Client: The target is a BON domain-containing protein from Actinomycetes.

Target sequence: MPEATYQVRVSGVIPDELLAELHDLTVSVEPPETVLHGSLPDQSAVVGLISRIHGLGLRLIEVRRLPAPEGPGGF

Starting minibinder: STEEIARRYAAIGGDRGLILFLREAIELQRRRIASRERSGRVSRETIAADKRSVAALERFLREEEEYARQ

The predicted pose of the binder on its target:
Amino acid sequence: MPEATYQVRVSGVIPDELLAELHDLTVSVEPPETVLHGSLPDQSAVVGLISRIHGLGLRLIEVRRLPAPEGPGGF
Amino acid sequence: STEEIARRYAAIGGDRGLILFLREAIELQRRRIASRERSGRVSRETIAADKRSVAALERFLREEEEYARQ
């Protein structure tokens, strides 16, 4: 299962407990949104993150797999 | 719930696990939105935001389906 880079945009504030678990993600708080950017080890981690965000009652605004690191432009 | 769906499909793993999870999660969210819209107890702005969020998941699903075919 290949590691990949994602960007996840969420409406609202993510609790510190979840943020502590996201060591490989850069977090930007831009009220009223939070942006998570970084690497997830596999697709099961993506499933887990989306599930945790929904379980907190937060709204996903955008979820994207980013192009391979240092690759050509484009989505 | 989304957590129950996640637990079911996390064990599958890979592109297939993610795709199956997204399909069921989107369907769950669509049913929830329709129910809340019928109730009349949720503002139009909230419903619209919920619909945009589902659309974002639908876009992600489409992109992952395309990725998996490559």

Consultant: The structures and binding effects are all predictions, not measurements, and may be mistaken.

Client: How does the binder fare with Gly13Ser in a loop and Leu57Tyr in helix 3?

Consultant: That mutant scores below the starting design, which remains the incumbent. Gly13 only brushes target Ser44, and Leu57 grazes target His54 and Leu60. Both replacements are larger and might crowd the interface, but the mutant has no reliable modelled pose, and neither substitution can be blamed alone.

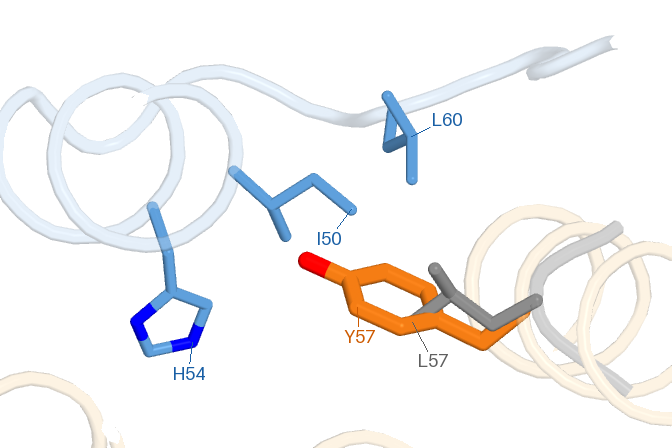
Leu57Tyr near target Ile50, His54 and Leu60, with the old side chain gray, the new one orange and target residues blue. Dashes in these pictures mark polar contacts in a single prediction; the text goes by what most predictions agree on, which may be fewer bonds.

Client: What about Gln29Phe in helix 2?

Consultant: It scores level with the incumbent and is not kept. Glutamine and phenylalanine both rest against target His54, and binder Thr2 gains a hydrogen bond to that histidine, without any clear overall benefit.

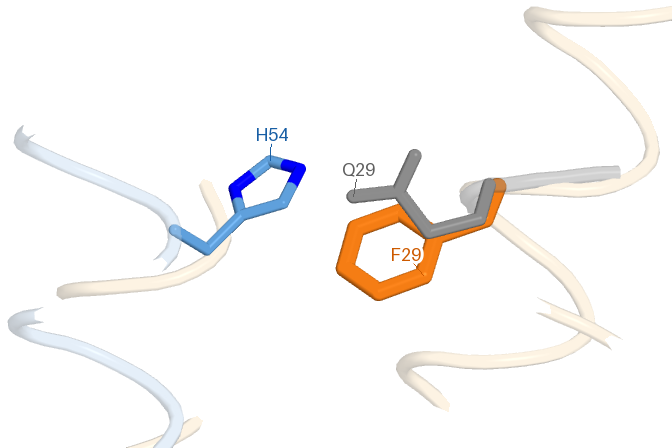
Gln29Phe beside target His54.

Client: And Ala56Arg in helix 3?

Consultant: This one scores below the incumbent. The alanine lies just within reach of Ile61 and Glu62 on a target strand. Arginine could in principle pair with the glutamate, but the mutant cannot be placed with confidence. There may be too little room for so long a side chain.

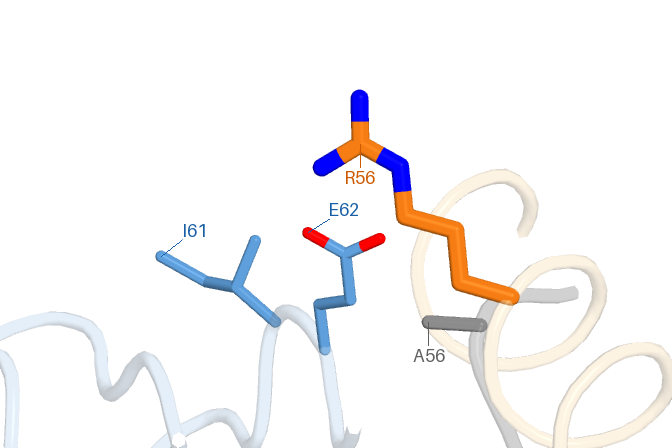
Ala56Arg with target Ile61 and Glu62.

Client: What does Phe21Leu do in helix 2?

Consultant: It scores far below the incumbent. Phe21 lies against Val47 and Ile50, a hydrophobic patch on the target's helix. Leucine is also hydrophobic, yet no dependable complex emerges, which suggests the patch needs the reach and broad face of the ring.

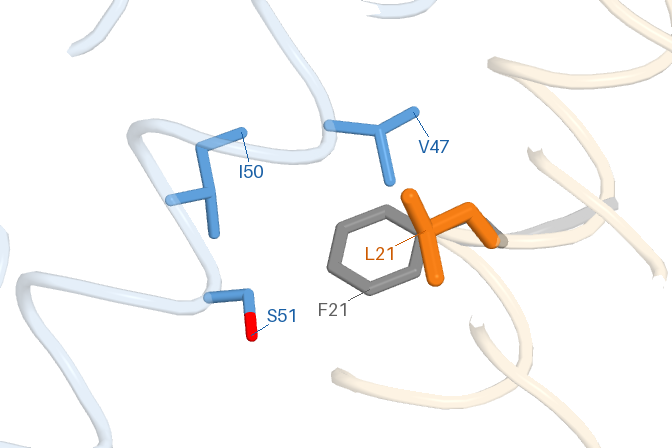
Phe21Leu laid onto the earlier design's pose, with target Val47, Ile50 and Ser51.

Client: How about Asp50Trp in helix 3?

Consultant: The mutant scores below the incumbent. Binder Asp50 forms a salt bridge with target Arg59, and tryptophan replaces its negative charge with a bulky neutral ring. The new pose is uncertain, but losing the charge pair is a plausible cause.

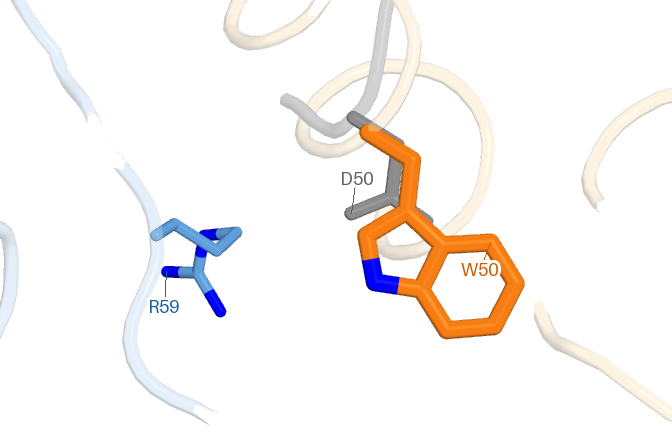
Asp50Trp next to target Arg59.

Client: And Glu63Asn, further along that helix?

Consultant: It scores about the same, so Glu63 stays. The glutamate skims target Val63, while the asparagine skims target Arg65. Neither seems to contribute much to the interface.

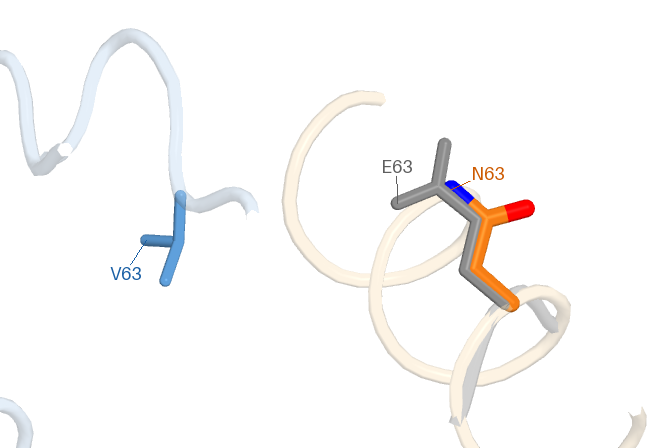
Glu63Asn with target Val63.

Client: What happens with Arg16Leu in helix 2 plus Tyr67Phe in helix 3?

Consultant: The pair scores on a par with the incumbent and is set aside. Binder position 16 has no consistent target contact with either side chain. At position 67, both rings lean on target Arg65, so that contact survives.

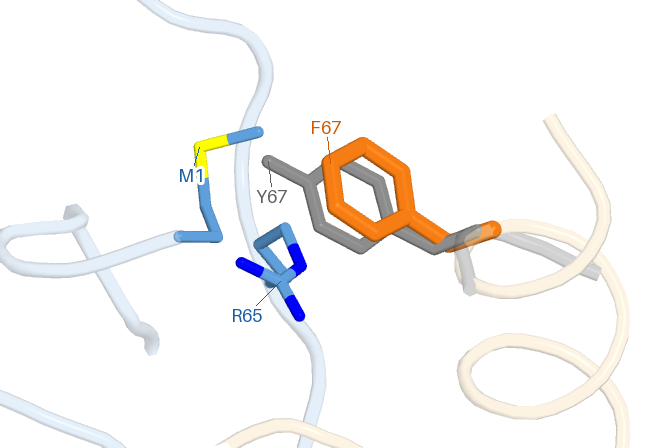
Tyr67Phe with target Met1 and Arg65.

Client: How do Ser53Ile and Tyr67Arg do together in helix 3?

Consultant: They score below the incumbent, with no trustworthy pose. Ser53 sits against target Arg59 and hydrogen-bonds to the backbone of target Leu60, a bond isoleucine's side chain cannot make. Tyr67Arg replaces the ring on target Arg65 with a like charge that could repel it. Either substitution, or both, may be responsible.

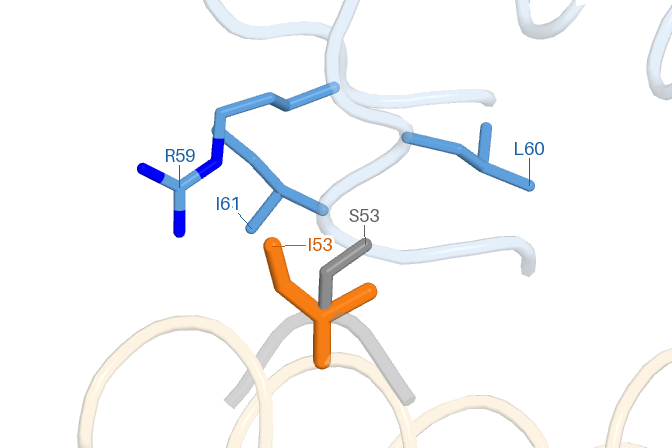
Ser53Ile beside target Arg59, Leu60 and Ile61.

Client: What about Asp15Pro in helix 2?

Consultant: It scores even with the incumbent, which stays. The aspartate's hydrogen bond to target Gln43 gives way to packing against the same residue. Proline often disrupts helices, but is probably tolerated here because it sits near the start of one.

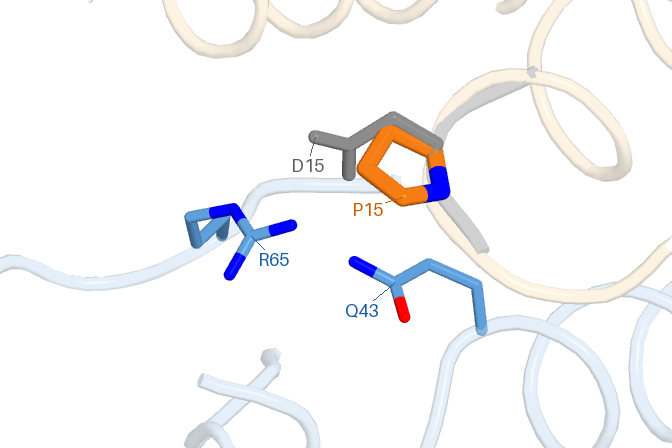
Asp15Pro with target Gln43 and Arg65.

Client: And Phe21Tyr with Leu22Met, also in helix 2?

Consultant: That mutant scores far below the incumbent. Phe21 covers target Val47 and Ile50, while Leu22 only just reaches Ile50, and the replacements cannot be reliably positioned. Burying a tyrosine hydroxyl on that nonpolar patch could be costly. This fits the sensitivity seen with Phe21Leu, although the methionine may share the blame.

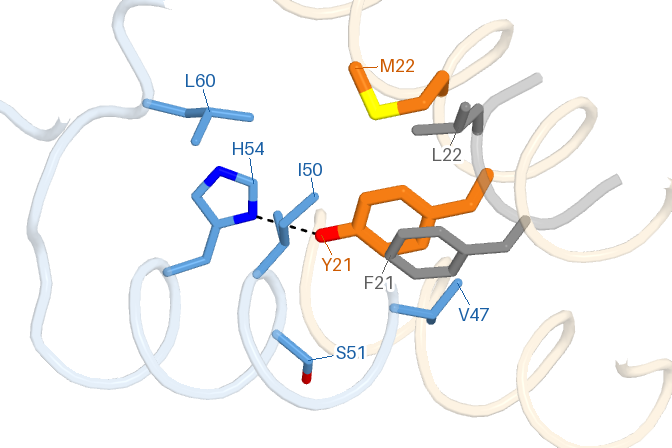
Phe21Tyr and Leu22Met with target Val47, Ile50, Ser51, His54 and Leu60.

Client: How does Ala56Leu compare, in helix 3?

Consultant: It scores below the incumbent. Alanine's light contact with target Ile61 and Glu62 again gives way to an unresolved complex. Since a charged and a hydrophobic replacement both lose ground, size is the likelier problem.

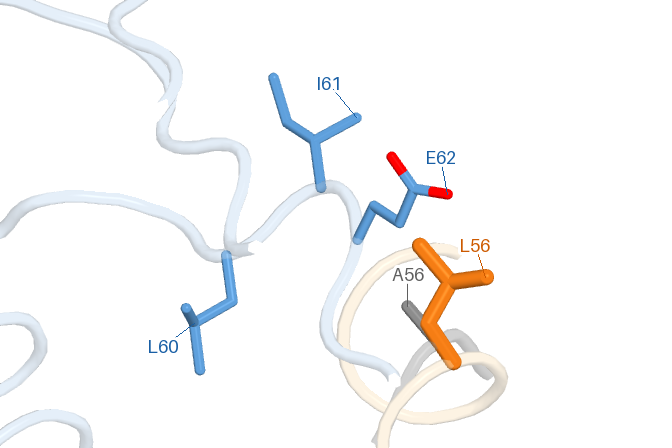
Ala56Leu near target Leu60, Ile61 and Glu62.

Client: What about Tyr67Phe by itself?

Consultant: Alone, it scores level with the incumbent, so tyrosine stays. Phenylalanine lies against target Arg65 just as tyrosine does, suggesting that the hydroxyl adds little at this end of helix 3.

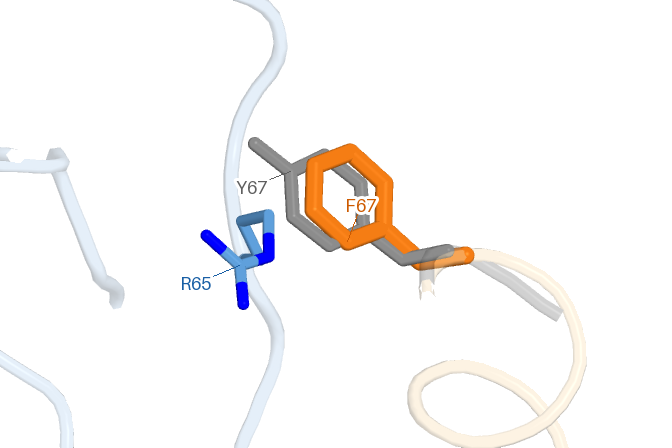
Tyr67Phe beside target Arg65.

Client: And Asp15Leu in helix 2?

Consultant: This mutant scores above the incumbent and takes its place. Aspartate hydrogen-bonds to target Gln43, whereas leucine only grazes it, so the contacts do not explain the gain. Removing the charge seems insufficient too, since proline also does that. Leucine's hydrophobic bulk or its preference for helices might help.

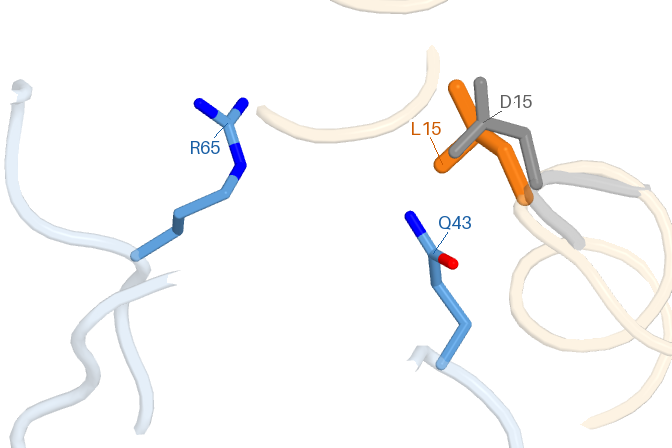
Asp15Leu with target Gln43 and Arg65.

Client: With Leu15 in place, what do Leu22Phe in helix 2 and Ala49Gln in helix 3 do?

Consultant: Together they score above the incumbent, and both carry forward. Phe22 settles against target Ile50, which leucine hardly reaches, plausibly filling out the hydrophobic contact. Gln49 keeps alanine's packing against target Arg59 and adds a hydrogen bond to it. Elsewhere, binder Phe21 now presses on target Ser51, and binder Leu57 on target Leu60. This mutant alone cannot show which substitution helps.

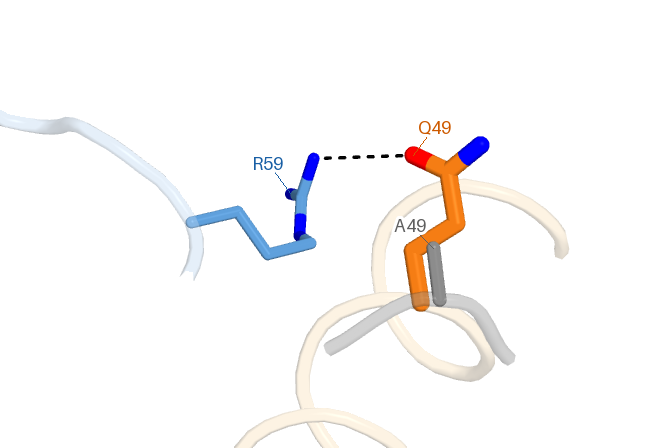
Ala49Gln beside target Arg59.

Client: What about Gln49Ala, which restores the alanine?

Consultant: It scores above the double mutant and becomes the incumbent. Ala49 still rests on target Arg59 without the hydrogen bond, and binder Tyr67 picks up contact with target Met1. Perhaps an exposed hydrogen bond does not repay the cost of immobilizing a flexible glutamine. With only Leu22Phe left from the pair, the earlier gain can be credited to that substitution.

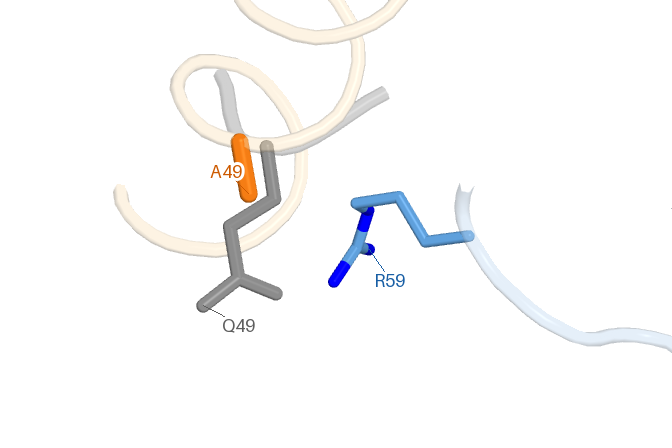
Gln49Ala beside target Arg59.

Client: And Thr2Ala in helix 1?

Consultant: That scores far below the incumbent. By this stage Thr2 nestles against target Ser51 and His54 and hydrogen-bonds to the histidine. Alanine retains only the packing on His54. Threonine's hydroxyl and branched shape probably suit this polar end of the target's helix, though their separate effects are unknown.

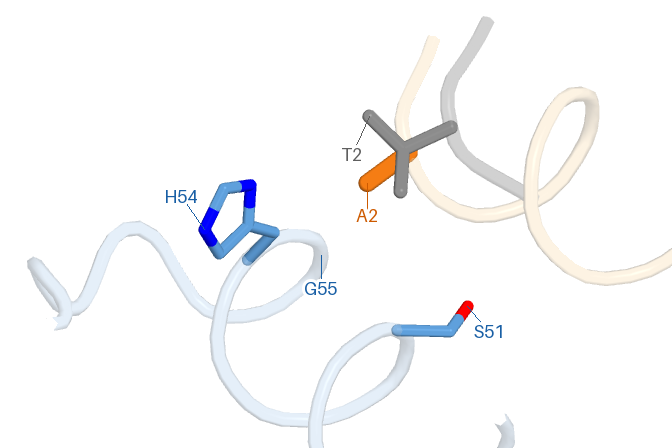
Thr2Ala with target Ser51, His54 and Gly55.

Client: Which design comes out best overall?

Consultant: The one carrying Asp15Leu and Leu22Phe. It scores far above the start, and its interface is confidently predicted.

Final sequence: STEEIARRYAAIGGLRGLILFFREAIELQRRRIASRERSGRVSRETIAADKRSVAALERFLREEEEYARQ

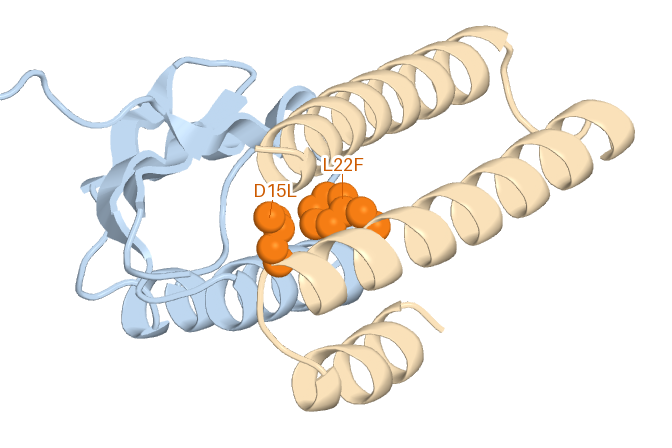
The whole final complex, with the target pale blue, the binder pale orange and the side chains from Asp15Leu and Leu22Phe as orange spheres.

Client: So what does this target want from a binder?

Consultant: The predictions favor hydrophobic cover for the target's helix. Binder Phe21 lies over Val47, Ile50 and Ser51, and binder Phe22 joins it on Ile50. Leucine is preferred at binder position 15, by target Gln43. Binder Leu18 also meets target Gln43, Val46 and Val47, though no mutant tests it.

Around that patch, they favor short polar side chains with specific partners: Thr2 for target Ser51 and His54, Asp50 for target Arg59, and probably Ser53 for the backbone of target Leu60. Along the target's strands, binder Phe60 rests on Tyr6, Val63 and Arg64, and binder Glu64 forms a salt bridge with Arg65, both also untested. Either tyrosine or phenylalanine serves at binder position 67.

On the binder, the predictions argue against replacing Phe21, trimming Thr2 to alanine, swapping Asp50 for a bulky neutral residue, or enlarging Ala56. They also prefer alanine to glutamine at position 49, so an extra modelled hydrogen bond is not reason enough to keep a substitution.